CutA offers a binder a chemically mixed site: aromatic rings and prolines lie among acidic and basic side chains, with a helical stretch alongside. A nanobody has to cover the nonpolar patches while finding partners for the polar groups it buries.

The target is the divalent-cation tolerance protein CutA from a Gammaproteobacteria bacterium: MSSADDIQIVFCTVPDPDSGQRIASHLVEYRLAACVNLIPEIKSVYRWKGEICTDSESLLMIKSRVADYKDLESTLCRLHPYELPEIIAVPLTNGLSAYLDWVRSIKNEAP

The starting nanobody is: DVQLVESGGGLVNPGGSLRLSCAASGRTISNDAVGWFRQAPGKEREFVVAIVNDVIKPDAVSLEGRFTISRDNAKNTVYLQINSLRPEDTAVYYCASRERDIRRPVNYADNYDYWGQGTLVTVSS

A model of the two together, with the target as the first chain:
């Protein structure tokens, strides 16, 4: 097993940067994520009601511990303006060890 | 002929509470996305909170726990409870509804088909 497989990147699409900022700030504040990157102005291409659609959205790239996924997902669903938000996770295979240790440390601090 | 009628607004002291109602006629809103928006003088209309399929979708202001939305399907009515009122909550509050659509965010006013006339909430400073 990779030494990084206890850490994940969770991708979550949001409709606008303000929603993204609100969600990102909450995840960091409540120690559900070590860091969230907000990538603005992405294009989402998909089929919906028989048509190919293109929307401008923003993307959250969330670095967190795999152990926190269920709480992270539940929180994202509550805060998200979509009824069915895109929330998908991938485990890390490698990373800079000091950075990964920092991600792991978010739950080691006193409340 | 669909109507949404808000009520319950008024003048209130800081720290007070109000319960706003949004009564619908001409359409059953039990399966709709129903949102509350507000517009302060000189400002753009802004999203406050929505309920869709009994899931509450808050904005940052409603995350503070001062805003609670609920639905009474028997009365075809949605409520907004506003607690711990502050002067910055002064605004006209609007109820809006639309058919459910999993790809349209509930926080965009342009995604709503039916709107009430608004009810004024004034919090003394």
């Amino acid at each position: 097993m990779s030494s990084a497989d206890d850490i994940q990147i969770v991708f979550c699409t949001v409709p606008d940067p303000d929603s993204g900022q609100r969600i990102a700030s909450h995840l960091v504040e409540y120690r559900l994520a070590a860091c969230v990157n907000l990538i603005p102005e992405i294009k989402s291409v998909y089929r919906w009601k028989g048509e190919i659609c293109t929307d401008s959205e923003s993307l959250l790239m969330i670095k967190s511990r795999v152990a926190d996924y269920k709480d992270l997902e539940s929180t994202l669903c509550r805060l998200h303006p979509y009824e069915l938000p895109e929330i998908i996770a991938v485990p890390l295979t490698n990373g800079l060890s000091a950075y990964l240790d920092w991600v792991r440390s978010i739950k080691n601090e006193a409340p | 002929d669909v109507q949404l009628v808000e009520s319950g607004g008024g003048l209130v002291n800081p720290g007070g509470s109000l319960r706003l109602s949004c009564a619908a006629s001409g359409r059953t809103i039990s399966n709709d996305a129903v949102g509350w928006f507000r517009q302060a003088p000189g400002k753009e209309r802004e999203f406050v909170v929505a309920i869709v399929n009994d899931v509450i979708k808050p904005d940052a202001v409603s995350l503070e726990g001062r805003f609670t939305i609920s639905r009474d399907n028997a009365k075809n009515t949605v409520y907004l409870q506003i607690n711990s009122l502050r002067p910055e909550d002064t605004a006209v509050y609007y109820c809006a509804s639309r058919e459910r659509d999993i790809r349209r965010p509930v926080n965009y006013a342009d995604n709503y088909d039916y709107w009430g006339q608004g009810t004024l909430v004034t919090v003394s400073s």

All structures and binding outcomes here are computed, not measured. Residues are numbered sequentially along each chain, without an antibody numbering scheme. Mutations are always in the binder, and each round is compared with the working design, the best one up to that point.

## Round 1: D110→E

Binder D110, in CDR3, has no lasting contact with the target. Lengthening it to glutamate is predicted to be harmless but brings no gain. E110 also makes no lasting contact, and the starting sequence remains the working design.

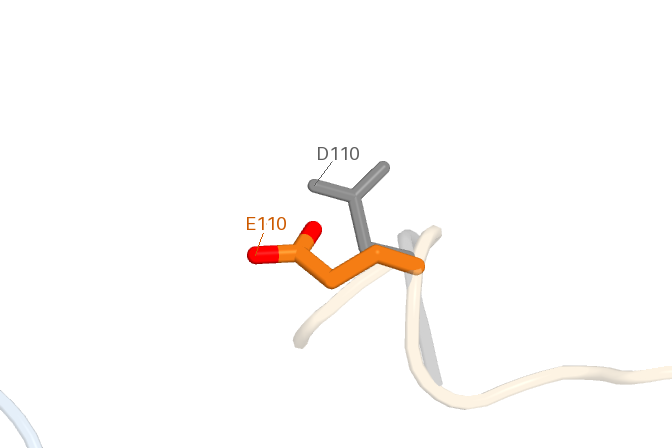
D110→E, with no target residue near enough to draw; close-ups show old side chains in gray, new ones in orange and target residues in blue. Each close-up shows one of several predicted models, with close polar atoms joined by dashes; the description keeps to bonds found in a majority of the models.

## Round 2: I56→Q + P105→R

In CDR2, I56 only grazes target R78, while P105 in CDR3 rests against target P15 and Y82. The predicted effect is strongly negative, and the complex can no longer be modelled reliably. Arginine may suit that nonpolar patch poorly, though the two mutations cannot be separated.

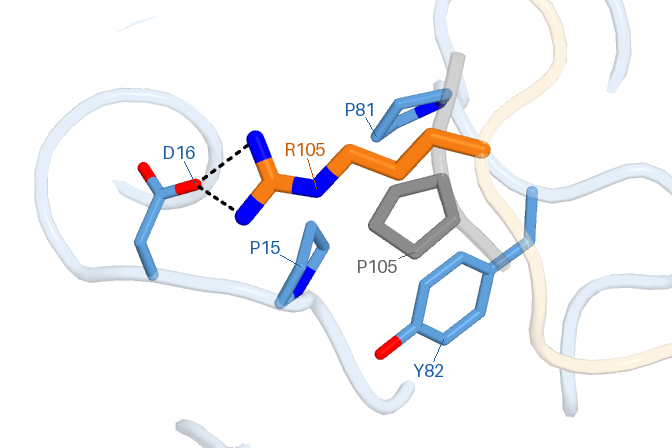
P105→R beside target P15, D16, P81 and Y82.

## Round 3: K57→Q + Y108→V

K57 in CDR2 hydrogen-bonds to the backbone of target C77, H80 and Y82. Y108 in CDR3 bonds to the backbone of target P15 and both bonds to and leans on D16. The pair is expected to reduce affinity sharply, and no dependable binding mode emerges. Glutamine lacks lysine's charge and valine cannot hydrogen-bond through its side chain, so either could be responsible.

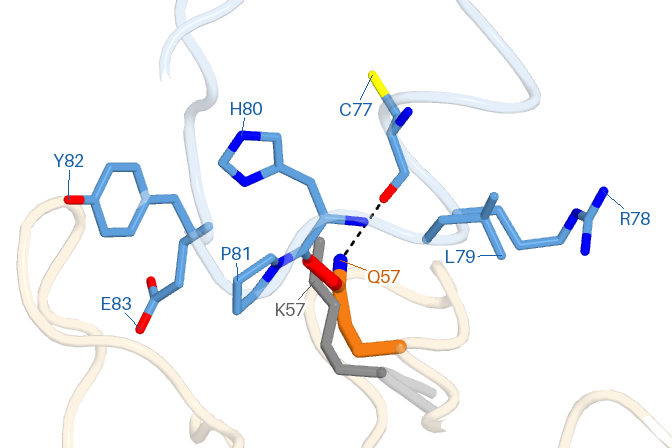
K57→Q with target residues C77 through E83.

## Round 4: N107→Y + Y108→W

N107 in CDR3 hydrogen-bonds to target S19 and lies against P81, while its neighbor Y108 holds target P15 and D16. Enlarging both is predicted to be harmful. The binder's placement becomes uncertain, perhaps because adjacent bulky rings crowd this edge.

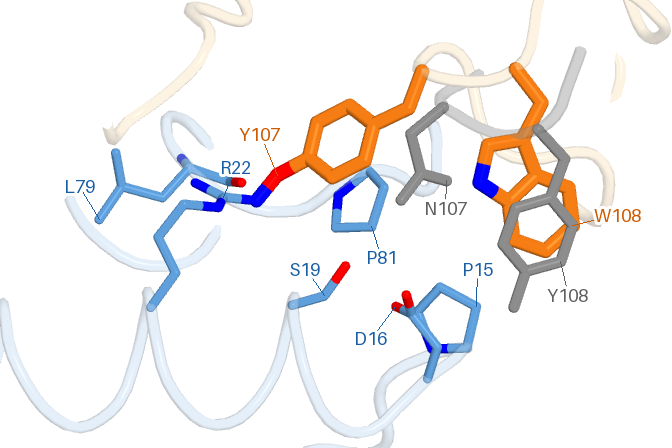
N107→Y + Y108→W near target P15, D16, S19 and P81.

## Round 5: I102→L + P105→W

I102 in CDR3 nestles against target W48, E83 and L84, and P105 covers target P15 and Y82. The predicted effect is strongly negative, with no trustworthy complex to inspect. Trading a compact, rigid proline for tryptophan is the more drastic change, but leucine is not tested alone.

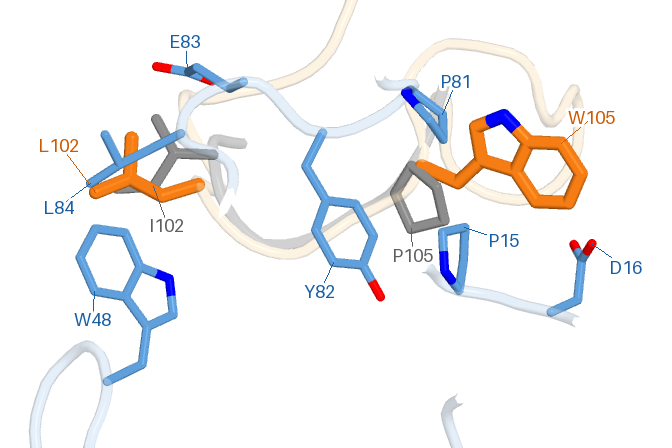
I102→L + P105→W among target P15, W48, Y82, E83 and L84.

## Round 6: D101→Y + I102→N

D101 in CDR3 just brushes target W48, and I102 contacts W48, E83 and L84. Together the mutations are predicted to be harmless, without improving on the working design, so neither is kept.

Y101 lies against target W48 and hydrogen-bonds to Y46 and, through its backbone, E83. N102 still touches target W48 and L84 and forms backbone bonds with E83 and L84. Salt bridges appear elsewhere, but binder D59 and L63 release target R22, and binder R103 leaves W48. Gains and losses seem to cancel.

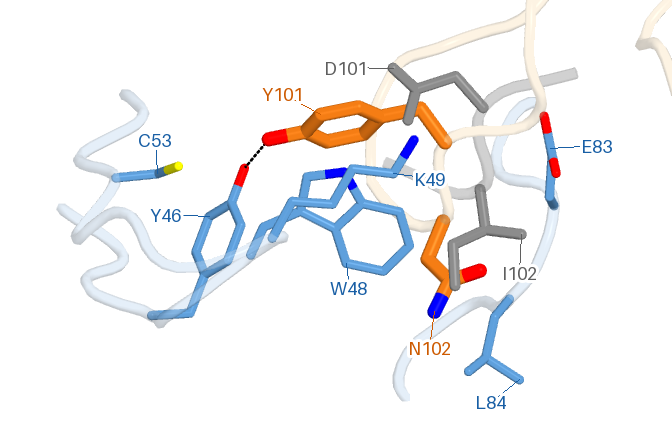
D101→Y + I102→N with target Y46, W48, K49, E83 and L84.

## Round 7: P58→T + N107→G

P58 in CDR2 touches target L79 and makes a backbone hydrogen bond to R22, while N107 engages target S19 and P81. This combination is expected to reduce affinity, and the docking is too uncertain to interpret. Both mutations free up the backbone, which may loosen the loops.

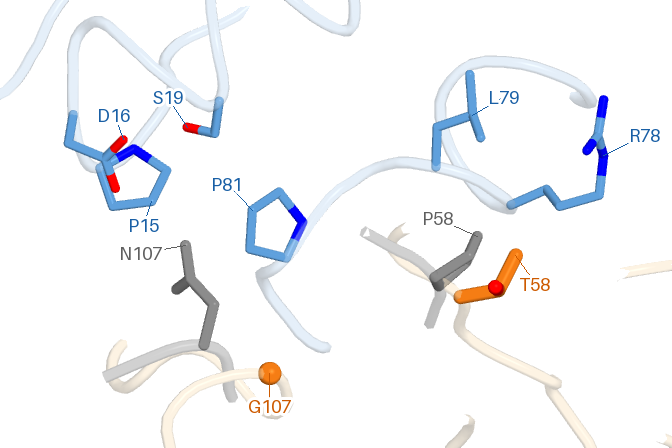
P58→T + N107→G near target S19, R78, L79 and P81.

## Round 8: R100→S + N107→Y

R100 in CDR3 forms a salt bridge with target E83, and N107 meets target S19 and P81. The pair is predicted to be harmful and yields no reliable complex. Serine cannot supply the positive charge, but N107→Y also appeared in round 4, so the blame is unclear.

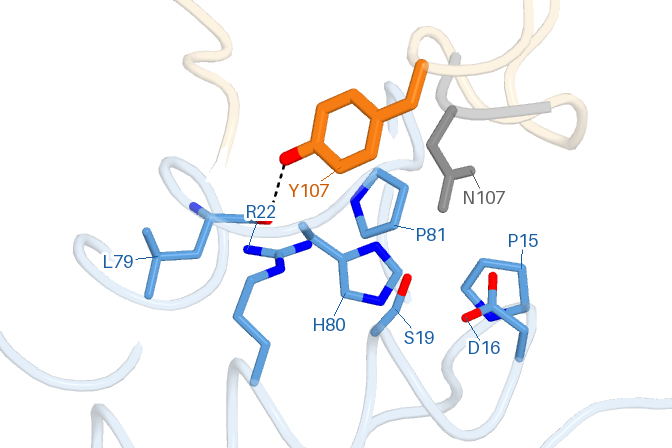
N107→Y beside target S19, R22, L79 and P81.

## Round 9: V55→K

Binder V55, in CDR2, makes no persistent contact with the target. Lysine here is predicted to be helpful and joins the working design. K55 makes no persistent contact either; elsewhere, binder P105 gains target P81 and binder L63 loses R22. These contacts do not explain the gain, although extra positive charge might complement the target's acidic groups at a distance.

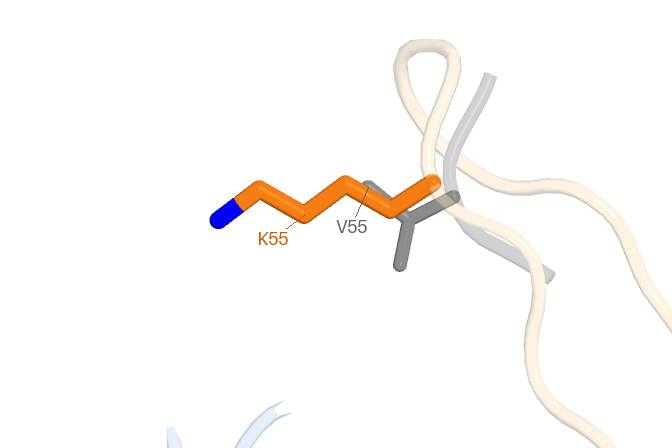
V55→K, with no target residue close enough to be shown.

## Round 10: R100→E + R103→A

R100 pairs with target E83. R103, also in CDR3, lies against target Y46, W48 and Y82, hydrogen-bonds to Y46, and forms salt bridges with D55 and E57. The predicted effect of replacing both is negative.

The binder shifts, E100 and A103 make only glancing contacts, and new CDR2 contacts with target C77, L84 and P85 fail to compensate. Stripping positive charge from an acidic surface is the likely cost.

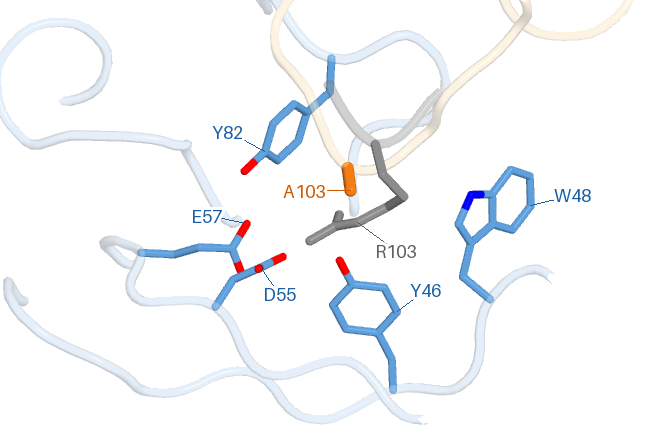
R103→A with target Y46, W48, D55, E57 and Y82.

## Round 11: K57→N + R100→N

K57 bonds to the backbone of target C77, H80 and Y82, and R100 bridges to target E83. Asparagine at both positions is expected to reduce affinity greatly, leaving no credible binding mode. As in round 3, a neutral amide may be a poor substitute for an ammonium group among backbone carbonyls, though R100's charge is lost too.

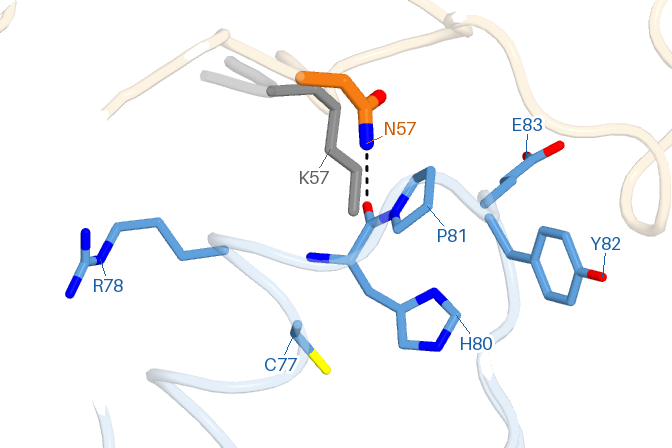
K57→N near target C77, H80, Y82 and E83.

## Round 12: D101→L + P105→T

D101 skims target W48 and K49, while P105 now sits against target P15, P81 and Y82. The change is predicted to be very harmful, and the binder cannot be placed with confidence. Large, charged and now small replacements for P105 have all accompanied steep declines, suggesting that proline's ring matters, although each came with another mutation.

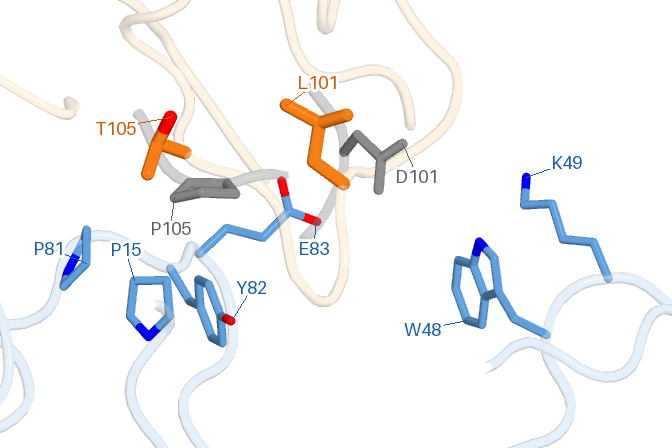
D101→L + P105→T among target P15, W48, K49, P81 and Y82.

## Round 13: N53→G + P58→F

N53 in CDR2 lightly touches target E83, and P58 by now only grazes target R78 and L79. The pair is expected to enhance affinity, and both mutations are carried forward.

F58 lies against target R78 and forms a backbone-to-backbone hydrogen bond with it, while G53 has no stable contact. Binder R100 settles against target E83, and P105 loses P81. An aromatic face beside arginine is a plausible benefit, but glycine may contribute by reshaping the loop.

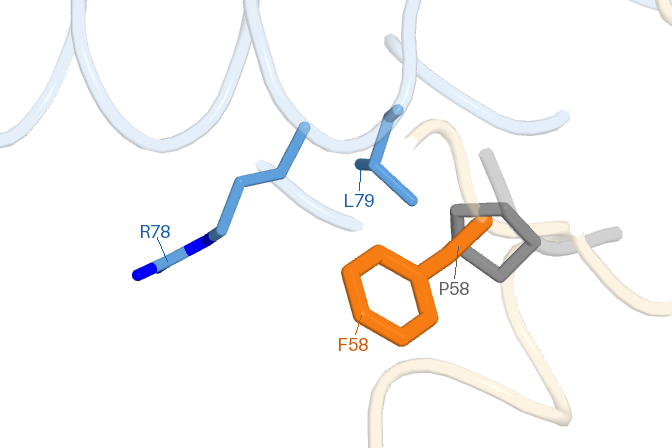
P58→F beside target R78 and L79.

## Round 14: F58→L + Y108→L

F58 engages target R78 through both ring and backbone, and Y108 leans on and hydrogen-bonds to target D16. Two leucines are predicted to be harmful. L58 keeps the backbone bond but loses the packing, and L108 falls out of contact. A regained bond from binder N107 to target S19 does not make up for this, so one or both rings probably matter.

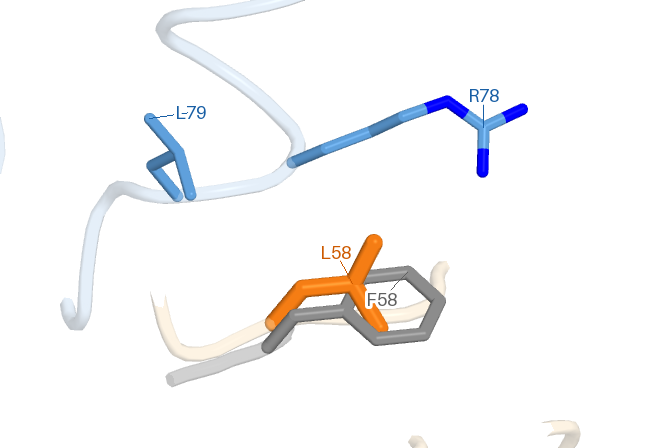
F58→L beside target R78 and L79.

## Round 15: D101→H + Y108→R

D101 makes faint contact with target W48 and E83, while Y108 holds target D16. The predicted effect is negative.

H101 lies against target Y46 and W48 and bonds to W48, but R108 scarcely reaches D16 despite their opposite charges. Although new polar contacts form elsewhere, binder R103 loses W48 and its bond to Y46, and F58 loses its backbone bond. As in round 6, a ring at 101 may compete with R103.

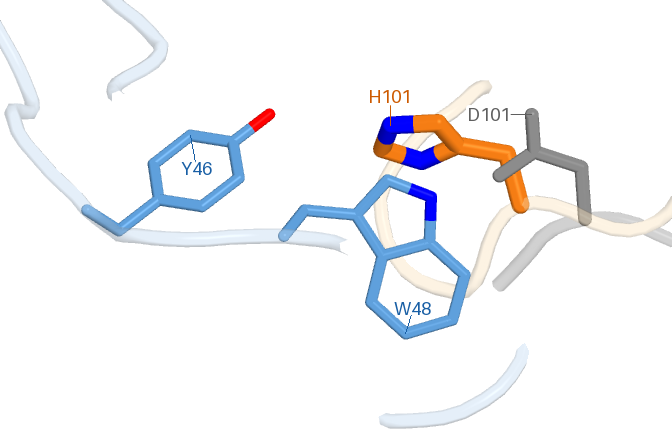
D101→H with target Y46 and W48.

## Round 16: I102→Y

I102 fits against target W48, E83 and L84. Tyrosine alone is expected to reduce affinity substantially. Y102 touches the same residues, and only the packing of binder R100 against target E83 disappears. The contacts leave so large a decline unexplained.

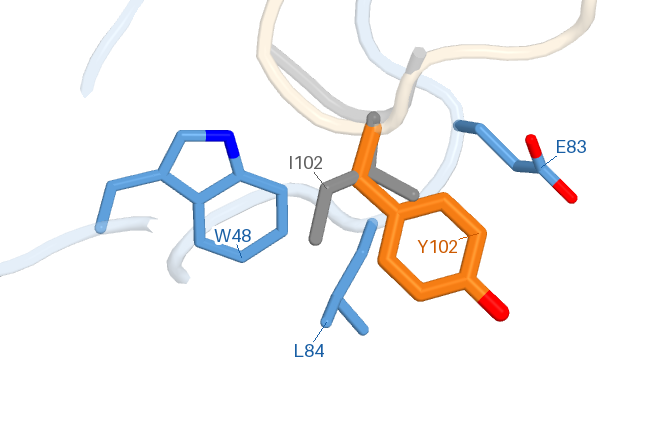
I102→Y with target W48, E83 and L84.

## Round 17: R103→S + Y108→L

R103 spans target Y46, W48, Y82, D55 and E57, and Y108 engages target D16. This pair is predicted to be very harmful. S103 touches and bonds to W48 alone, L108 hardly meets D16, and binder I102 loses target L84, although N107 regains S19. Serine probably lacks the reach and charge this site favors, with Y108→L perhaps adding to the loss.

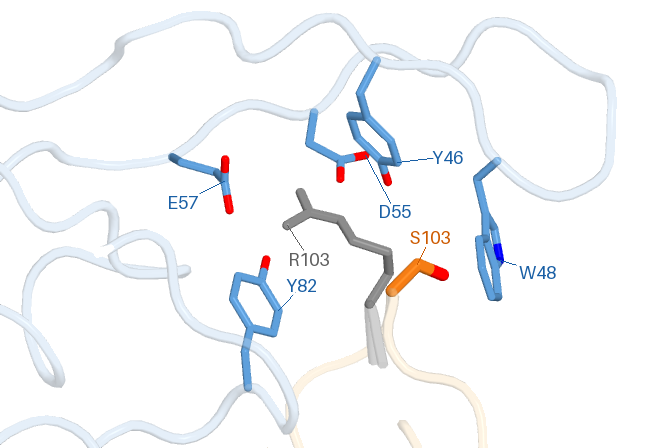
R103→S with target Y46, W48, D55, E57 and Y82.

## Round 18: V52→I + R98→G

V52 in CDR2 rests against target E83, while R98 in CDR3 has no lasting target contact. The predicted effect is positive, and both mutations enter the working design. I52 keeps the E83 contact and G98 makes none, but binder D101 gains a salt bridge to target K49 and P105 recovers P81. Either mutation might help CDR3 settle.

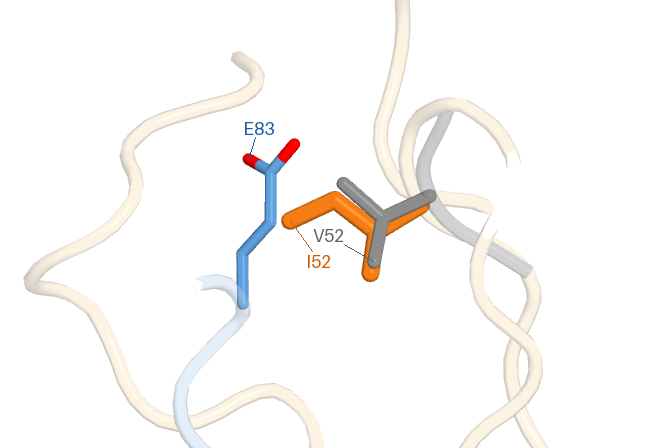
V52→I beside target E83.

## Round 19: I102→W

I102 still contacts target W48, E83 and L84. Tryptophan is predicted to be harmless but no better, so isoleucine stays. W102 retains those contacts and adds a hydrogen bond to E83. Since this larger ring is tolerated, bulk alone cannot explain tyrosine's result in round 16.

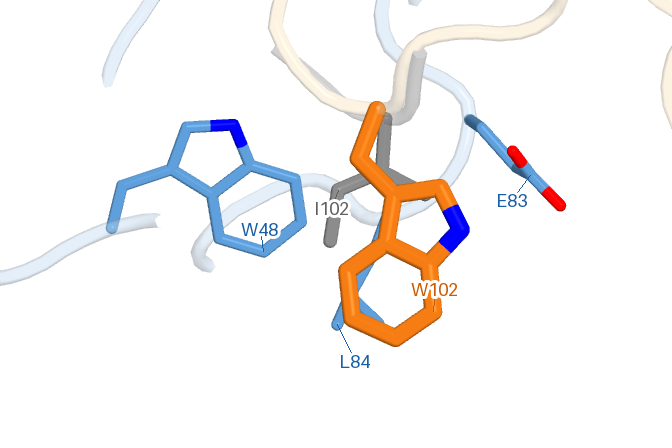
I102→W with target W48, E83 and L84.

## What this target wants

The best design comes from round 18 and carries V52→I + N53→G + V55→K + P58→F + R98→G. It is predicted to bind far better than the start, with a confidently modelled interface.

Its sequence is: DVQLVESGGGLVNPGGSLRLSCAASGRTISNDAVGWFRQAPGKEREFVVAIIGDKIKFDAVSLEGRFTISRDNAKNTVYLQINSLRPEDTAVYYCASGERDIRRPVNYADNYDYWGQGTLVTVSS

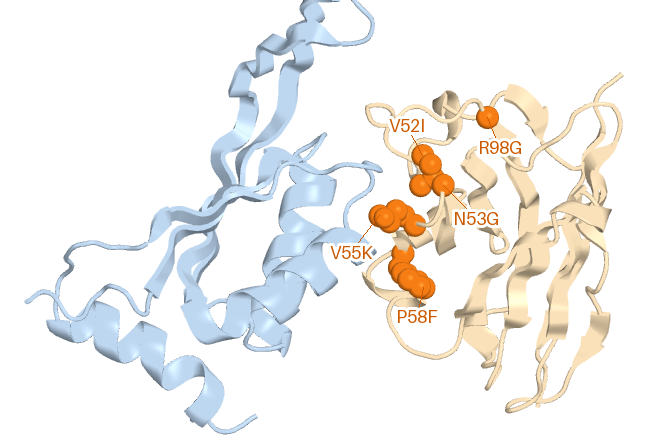
The final complex, with the target pale blue, the binder pale orange and side chains that differ from the start as orange spheres.

The predictions favor long, positive side chains at the binder's core positions: K57 for the backbone of target C77, H80 and Y82, R100 for target E83, and R103 for target D55, E57 and the neighboring aromatic rings. They favor proline at 105 against target P15, P81 and Y82, tyrosine at 108 for target D16, and isoleucine or tryptophan at 102 against target W48 and L84.

Around this core, the preferred design sets F58 against target R78 and N107 against P81, and pairs binder D59 with target R22 and binder E99 and D101 with target K49. Positions with little direct contact also deserve attention, as K55 shows.

The predictions argue against tyrosine at 102 and against shortening or neutralizing the core basic residues or replacing P105, N107 or Y108. Only the tyrosine result comes from a single mutation; the other warnings rest on pairs and are less certain for any one position.